# Mutating a nanobody against a BrnT family toxin

The target is a bacterial toxin of the BrnT family, the toxic half of a toxin–antitoxin pair. The site spans its N-terminal segment, the strands beside it and its C-terminal helix.

Target sequence: MTRHSKKRLFPEPIEFDWDEGNADKNWIRHHVSQNEAEFVFFNEPKFVFNDATHSKNEKRFVCLGKTRQGRHLFVSFIIREQKIRVISARDMTTKEHQEFDKYEKENS

Starting nanobody (VHH), 121 residues: EVQLVESGGGTVQPGGSLRLSCEVSGTLSIIAAFGWDRQAPGKQRELVATINVFDDTDYADSVKGRFAISRDKDKNTVYLEMNNLKPEDTAVYYCDVEQPTRRDNELETSWGQGTQVTVSS

Co-folded model of the target and the binder:
Amino acid sequence: MTRHSKKRLFPEPIEFDWDEGNADKNWIRHHVSQNEAEFVFFNEPKFVFNDATHSKNEKRFVCLGKTRQGRHLFVSFIIREQKIRVISARDMTTKEHQEFDKYEKENS
Amino acid sequence: EVQLVESGGGTVQPGGSLRLSCEVSGTLSIIAAFGWDRQAPGKQRELVATINVFDDTDYADSVKGRFAISRDKDKNTVYLEMNNLKPEDTAVYYCDVEQPTRRDNELETSWGQGTQVTVSS
Repeated sequence: MTRHSKKRLFPEPIEFDWDEGNADKNWIRHHVSQNEAEFVFFNEPKFVFNDATHSKNEKRFVCLGKTRQGRHLFVSFIIREQKIRVISARDMTTKEHQEFDKYEKENS
Repeated sequence: EVQLVESGGGTVQPGGSLRLSCEVSGTLSIIAAFGWDRQAPGKQRELVATINVFDDTDYADSVKGRFAISRDKDKNTVYLEMNNLKPEDTAVYYCDVEQPTRRDNELETSWGQGTQVTVSS
């Protein structure tokens, strides 16, 4: 007999944890603004799942989604004190875009 | 309803090898990740290996370099190749999958009944 459990990946209401450690790095590295990264979490559809990389103290997640202008982003994040802390935000790779397209078709 | 069937367990001598398989059926939804957990008698269930939709893998420290997770991209099948097996690897091994639900912000983990692996002389 197959067993199941369900888990929400980030809390509601959606709030973000920005500080000097993460505020500007995605702009510098990938030209992704805080607003672009945040919009992905409010937009539909979005594909949210666990990051395979283990963190000693904090579980990491990925959100694949689109900005207001249709830019396809990969956003890595953790949950800290009931808020979303963005670790990395960048454009999707070709492989990631293909998987997002499959997800989008299933949920359209 | 999703079904997971583990197979390939058995009894093997220390230093031996086994290959576990898991067939996932009864779902047309995308699978975000496959995993293998294990539980030894009297111990808590522990994560052994994961492979996500992008083929990124991760392993428990106790099995790194000895175990390899893989999947068949054309089927919903995941494998665990176990080499240089040790008595402490004795456990029931469970296959699991994570899938998005209808809610954007939710994953469902499903797992099977497990397959026994015994490492003894």

Residues are numbered sequentially along each chain, not by an antibody scheme, and every mutation is in the binder. All structures are predicted, and the binding outcomes are computed from them rather than measured.

## 1. Arginine 102 to phenylalanine

With arginine 102 changed to phenylalanine, predicted binding is weaker than for the starting design. This CDR3 arginine has no steady contact with the target, and the mutant cannot be placed with confidence, so the contacts offer no explanation. The starting design remains the running best.

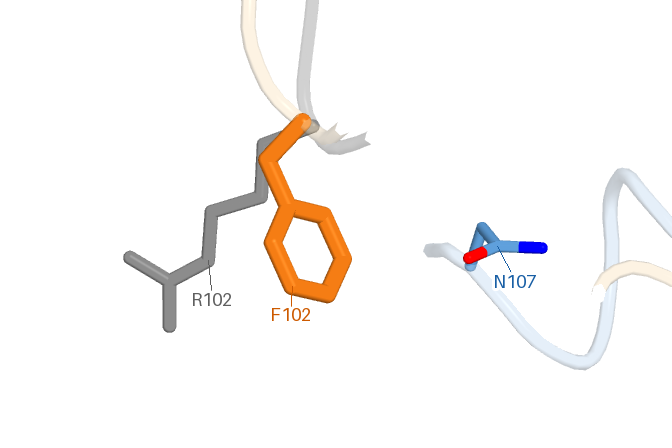
Arginine 102 to phenylalanine near target Asn107, with the old side chain gray, the new one orange and target residues blue. These views use one predicted model apiece and draw its polar contacts as dashes; the text counts only contacts that most of the models share.

## 2. Isoleucine 30 to arginine, proline 100 to tyrosine

After isoleucine 30 goes to arginine and proline 100 to tyrosine, modelled binding is better than that of the running best. In CDR1, Ile30 lies against target Phe47, Tyr103 and Glu106; the arginine keeps Tyr103 and hydrogen-bonds to target Asn107. In CDR3, Pro100 touches target Phe47 and Tyr103, whereas the tyrosine rests on Leu9, Phe10 and Val48, a hydrophobic patch suited to a ring.

Binder Ala32 also gains a backbone hydrogen bond with target Asn50, while binder Asp55 loses its salt bridge to target Lys95. Neither mutation can be credited alone, and both are carried forward.

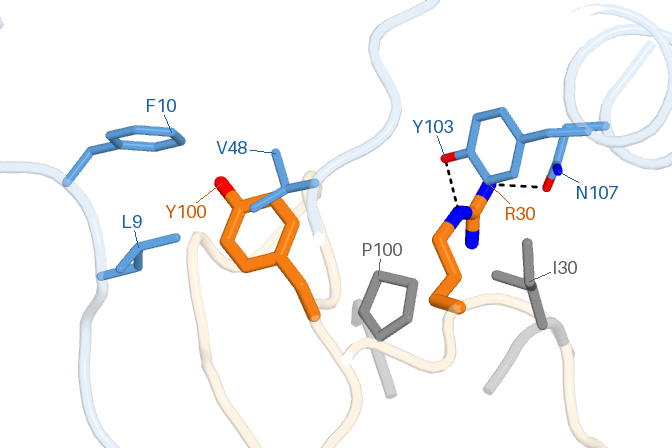
Isoleucine 30 to arginine and proline 100 to tyrosine, the old binder overlaid on the new pose, with target Leu9, Phe10, Val48, Tyr103 and Asn107.

## 3. Tyrosine 100 to leucine

With tyrosine 100 changed to leucine, the predicted hold on the target is essentially unchanged. Leucine keeps target Val48 but gives up Leu9 and Phe10, and binder Asn105 and Glu108 each lose a hydrogen bond. A sizeable hydrophobic side chain on Val48 may be enough. Tyrosine stays.

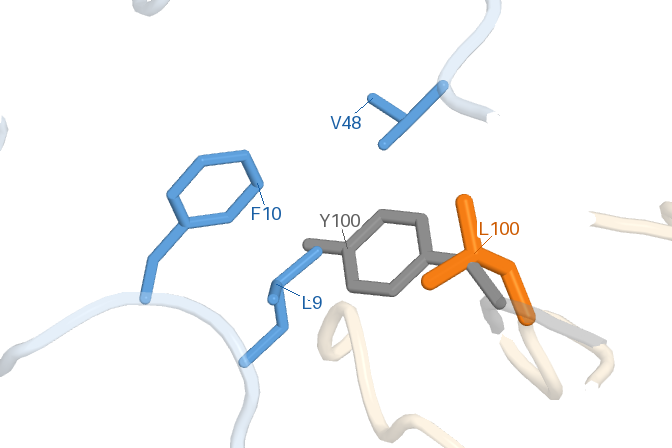
Tyrosine 100 to leucine, with target Leu9, Phe10 and Val48.

## 4. Tyrosine 100 to glutamate

For tyrosine 100 to glutamate, the prediction is binding far weaker than the running best. Glutamate still reaches target Leu9 and Val48, though not Phe10. The two hydrogen bonds lost elsewhere are the same ones lost with leucine, so the likelier cost is a carboxylate pressed against a nonpolar surface.

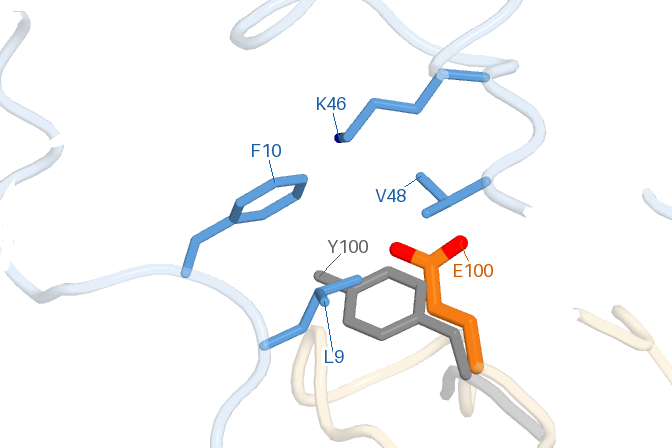
Tyrosine 100 to glutamate, with target Leu9, Phe10, Lys46 and Val48.

## 5. Asparagine 52 to threonine

The asparagine 52 to threonine mutant is predicted to lose affinity. In CDR2, Asn52 sits against target Phe49 and hydrogen-bonds to the backbone of target Asn50. Threonine does neither and contacts target Ala52 instead, perhaps because its hydroxyl cannot reach as far as the amide.

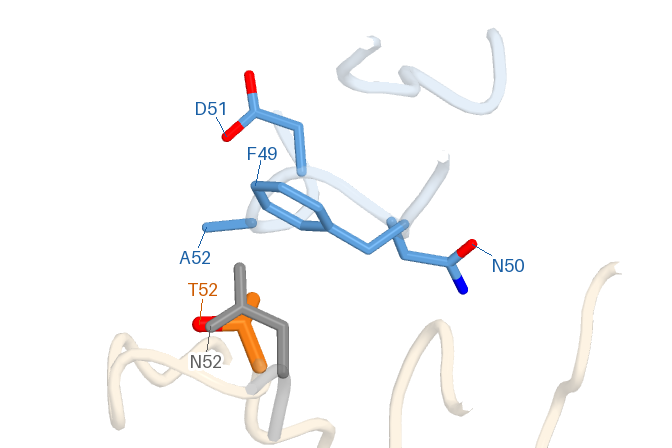
Asparagine 52 to threonine, with target Phe49, Asn50, Asp51 and Ala52.

## 6. Asparagine 52 to histidine

The asparagine 52 to histidine mutant falls far short of the running best in modelled binding. No reliable pose emerges, so there are no new contacts to inspect. The ring may be too bulky for the space beside target Phe49 and Asn50.

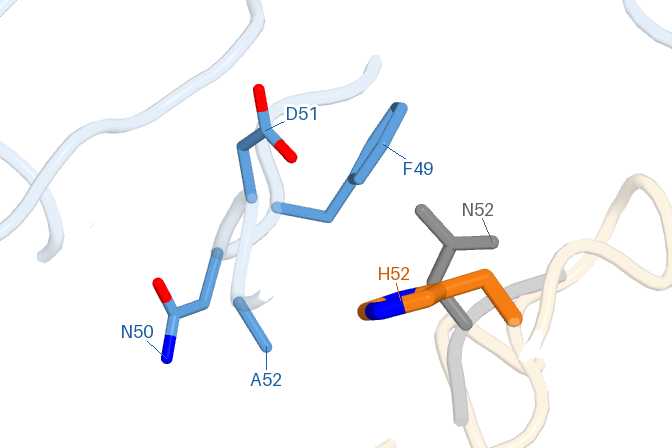
Asparagine 52 to histidine, with target Phe49, Asn50, Asp51 and Ala52.

## 7. Asparagine 52 to lysine

With asparagine 52 changed to lysine, predicted binding is far weaker than for the running best. Lysine still hydrogen-bonds to the target Asn50 backbone, but it leaves Phe49 and the pose shifts. Binder Ala32 loses its own contacts with both residues. I infer that the side chain must fit compactly as well as donate the bond. Asparagine stays.

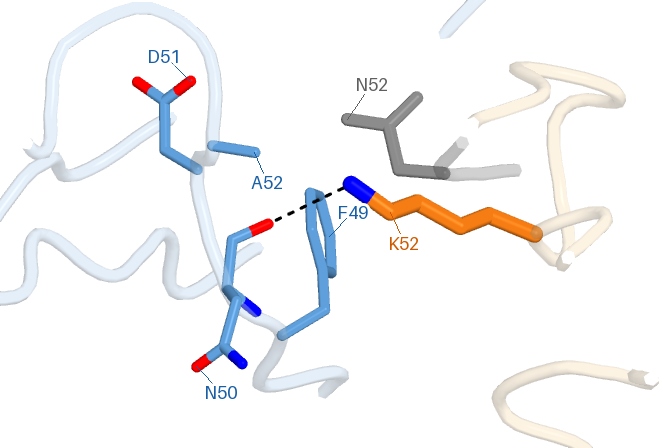
Asparagine 52 to lysine, with target Phe49, Asn50, Asp51 and Ala52.

## 8. Threonine 57 to leucine, glutamate 106 to aspartate

After threonine 57 goes to leucine and glutamate 106 to aspartate, computed binding is worse than that of the running best. Either residue at CDR2 position 57 only grazes target Ala52. In CDR3, the aspartate keeps glutamate's contact with target Lys6 and adds Lys7, while binder Glu108 loses its hydrogen bond to target His4. These small changes do not reveal which mutation is responsible.

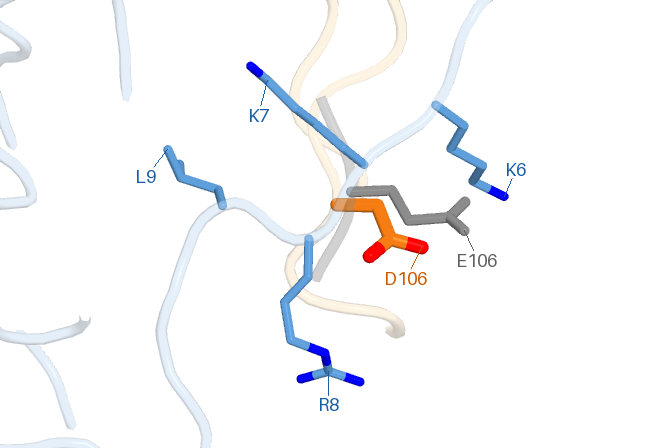
Glutamate 106 to aspartate, with target Lys6, Lys7, Arg8 and Leu9.

## 9. Arginine 102 to phenylalanine

With arginine 102 changed to phenylalanine, now alongside Arg30 and Tyr100, the predicted hold tightens. In this background the arginine forms a salt bridge with target Glu44 and a hydrogen bond to target Tyr103. The phenyl ring trades these for packing across target Glu44, Pro45, Lys46, Tyr103 and Asn107, and that broad contact probably outweighs an exposed ion pair.

The same mutation fared worse in the starting design, so the two intervening mutations may have positioned the loop to use it. Phe102 is carried forward.

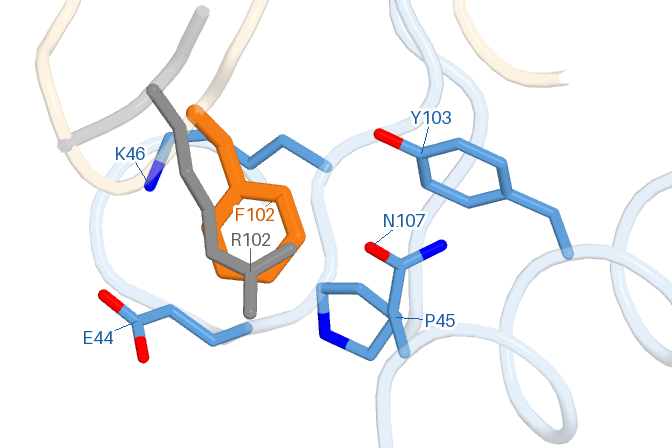
Arginine 102 to phenylalanine, with target Glu44, Pro45, Lys46, Tyr103 and Asn107.

## 10. Tyrosine 59 to methionine, tyrosine 100 to phenylalanine

For tyrosine 59 to methionine with tyrosine 100 to phenylalanine, the prediction is weaker binding. Position 59 in CDR2 makes no lasting target contact either way, and Phe100 covers target Leu9, Phe10 and Val48 as tyrosine does. The contacts leave the drop unexplained, and the missing hydroxyl cannot be singled out.

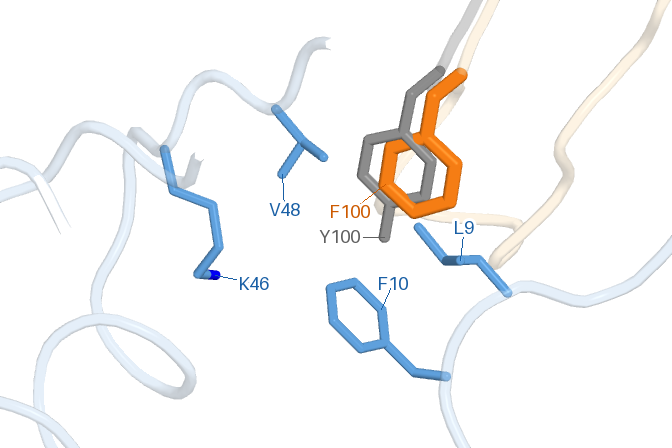
Tyrosine 100 to phenylalanine, with target Leu9, Phe10, Lys46 and Val48.

## 11. Aspartate 58 to tyrosine

The aspartate 58 to tyrosine mutant is expected to keep its affinity. Both side chains touch only target Ala52, which suggests that this CDR2 position is peripheral and tolerant of size and charge. Aspartate stays.

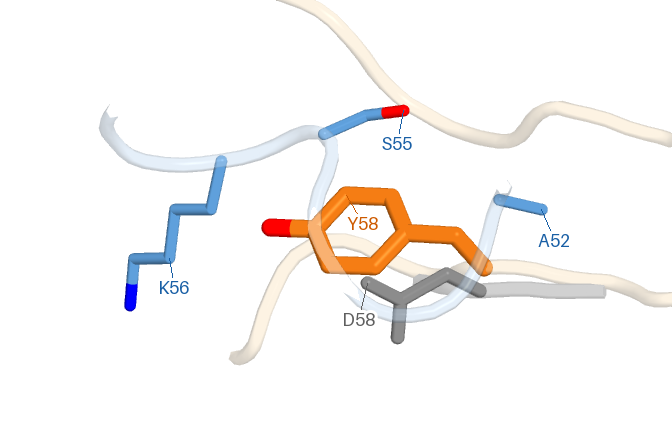
Aspartate 58 to tyrosine, with target Ala52, Ser55 and Lys56.

## 12. Tyrosine 100 to serine

The tyrosine 100 to serine mutant greatly underperforms the running best in predicted binding. Serine leaves target Leu9 and Phe10 and scarcely reaches Val48. Binder Phe102 also loses target Glu44 and Tyr103, and binder Asn105 loses a hydrogen bond to the target Leu9 backbone. Hydrophobic bulk here seems to support the neighbouring loop too.

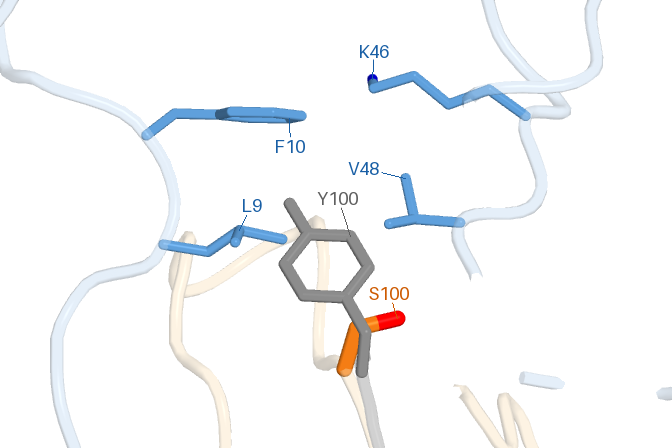
Tyrosine 100 to serine, with target Leu9, Phe10, Lys46 and Val48.

## 13. Glutamate 106 to glutamine

With glutamate 106 changed to glutamine, modelled binding is about the same as for the running best. Packing against target Lys6 gives way to glancing contacts with Lys6, Lys7 and Arg8. Despite these basic neighbours, the negative charge appears to contribute little. Glutamate stays.

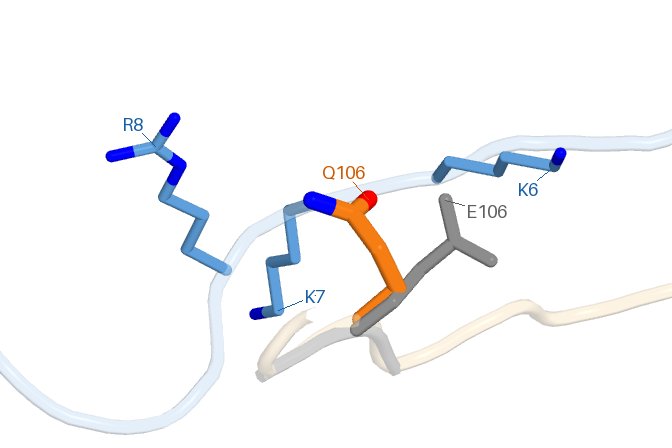
Glutamate 106 to glutamine, with target Lys6, Lys7 and Arg8.

## 14. Tyrosine 100 to histidine

After tyrosine 100 goes to histidine, predicted binding is far worse than that of the running best. Histidine abandons target Leu9 and Phe10 for Phe47 and Tyr103, staying on Val48 and hydrogen-bonding to its backbone. Binder Phe102 loses target Glu44, Pro45 and Tyr103, and binder Asp104 comes close to the like charge of Glu44. The more polar ring apparently rearranges the loop at a cost the new bond cannot repay.

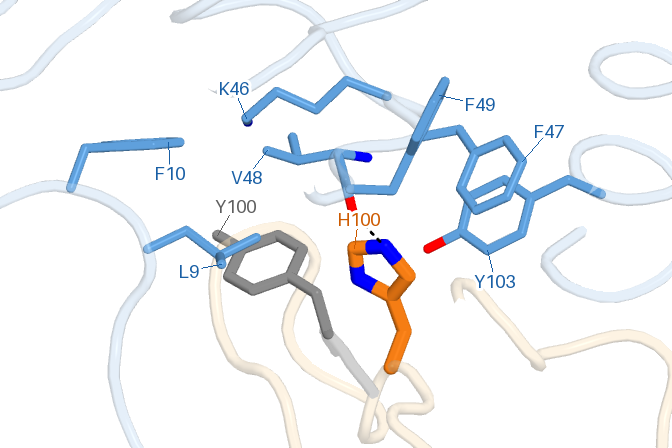
Tyrosine 100 to histidine, with target Leu9, Phe10, Phe47, Val48 and Tyr103.

## 15. Threonine 50 to glutamine, phenylalanine 102 to arginine

With threonine 50 changed to glutamine and phenylalanine 102 to arginine, the predicted hold loosens greatly. In CDR2, Thr50 only brushes target Ala52, whereas glutamine hydrogen-bonds to target Asn50. Arg102 regains the salt bridge to target Glu44 and bonds to the Asn107 backbone, but gives up the ring's packing on Pro45, Lys46 and Tyr103. That loss agrees with mutant 9, although the glutamine may share the blame.

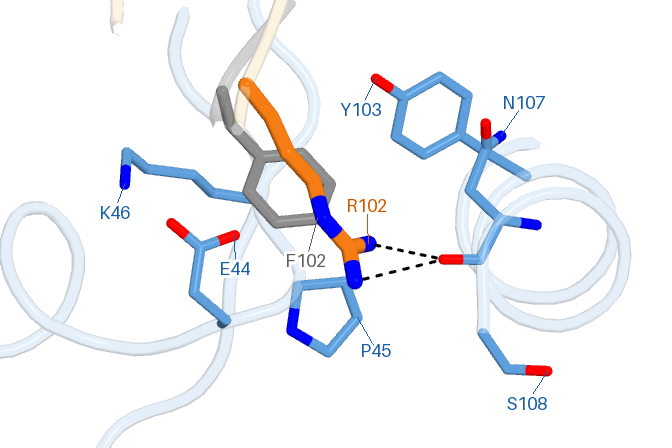
Phenylalanine 102 to arginine, with target Glu44, Pro45, Lys46, Tyr103 and Asn107.

## 16. Serine 29 to methionine

For serine 29 to methionine, the prediction is binding on par with the running best. This CDR1 serine skims target Tyr103 and Glu106. Methionine settles against Glu106, a charged residue that probably offers little hydrophobic reward. Serine stays.

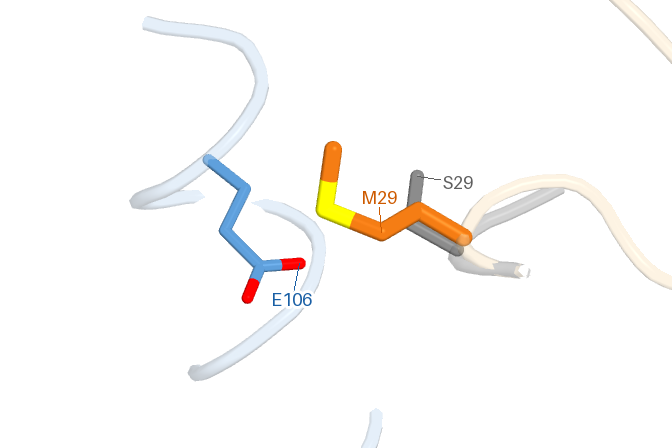
Serine 29 to methionine, with target Glu106.

## 17. Asparagine 52 to glutamate, glutamate 108 to tyrosine

The mutant combining asparagine 52 to glutamate with glutamate 108 to tyrosine is predicted to lose much of its affinity. In CDR3, Tyr108 preserves the hydrogen bond to target His4 and the contact with Lys6, though binder Leu107 comes off target Leu9. Glu52 loses target Phe49 and the bond to the Asn50 backbone, which a carboxylate cannot donate. The earlier substitutions make position 52 the likelier cause, but it is not isolated here.

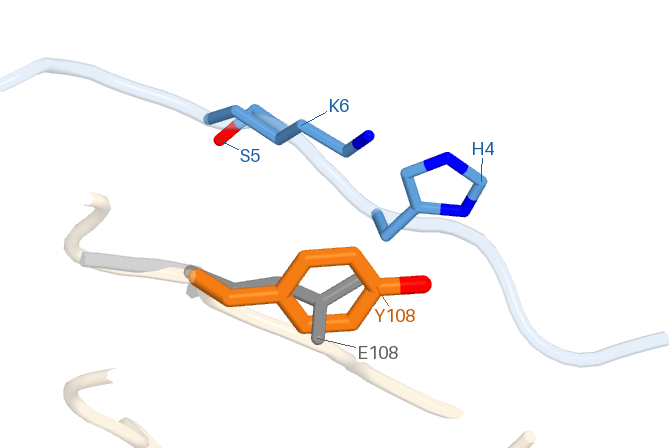
Glutamate 108 to tyrosine, with target His4, Ser5 and Lys6.

## 18. Isoleucine 31 to asparagine

The isoleucine 31 to asparagine mutant outperforms the running best in predicted binding. This CDR1 isoleucine makes only marginal contact with target Phe47, Val48 and Phe49, whereas asparagine hydrogen-bonds to the Val48 backbone. Binder Arg30 also gains a salt bridge with target Glu99, while approaching the like charge of Lys102. These gains presumably outweigh the hydrogen bonds that binder Ala32 and Glu98 lose with target Asn50. Asn31 is carried forward.

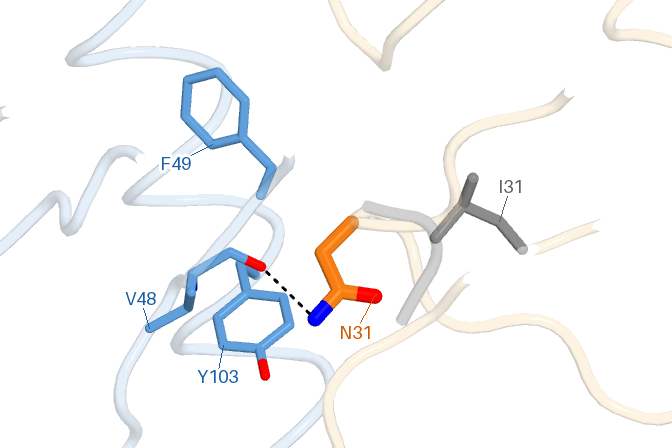
Isoleucine 31 to asparagine, with target Val48, Phe49 and Tyr103.

## The final design

The overall best carries Arg30, Asn31, Tyr100 and Phe102. It is predicted to bind far better than the starting design, with a confidently modelled interface.

Final sequence: EVQLVESGGGTVQPGGSLRLSCEVSGTLSRNAAFGWDRQAPGKQRELVATINVFDDTDYADSVKGRFAISRDKDKNTVYLEMNNLKPEDTAVYYCDVEQYTFRDNELETSWGQGTQVTVSS

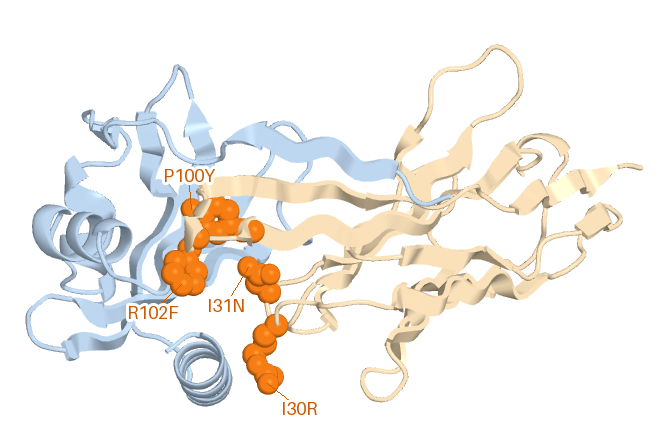
The whole final complex, with the target pale blue, the binder pale orange and the side chains that differ from the start as orange spheres.

## What this target wants

The predictions favor a binder that pairs with the target's N-terminal segment: binder Asn105, Leu107, Thr109 and Trp111 make backbone hydrogen bonds with target Leu9, Lys7, Ser5 and Arg3. Binder Phe54 also packs between target Phe49, Leu64 and the helix. None of these binder residues was varied.

Among the tested positions, the models favor a large hydrophobic side chain at 100, tyrosine or leucine, over target Val48. At 102 they favor phenylalanine across target Glu44 to Lys46, provided the surrounding loop is positioned for it. Asparagine is preferred at 31 and 52, where compact amides bond to the backbone of target Val48 and Asn50. Arg30 pairs with target Glu99 and Glu106, although its own contribution was never isolated.

The predictions argue against small, charged or strongly polar side chains at binder position 100, and against replacing Asn52. Single substitutions at binder positions 29, 58 and 106 make little predicted difference.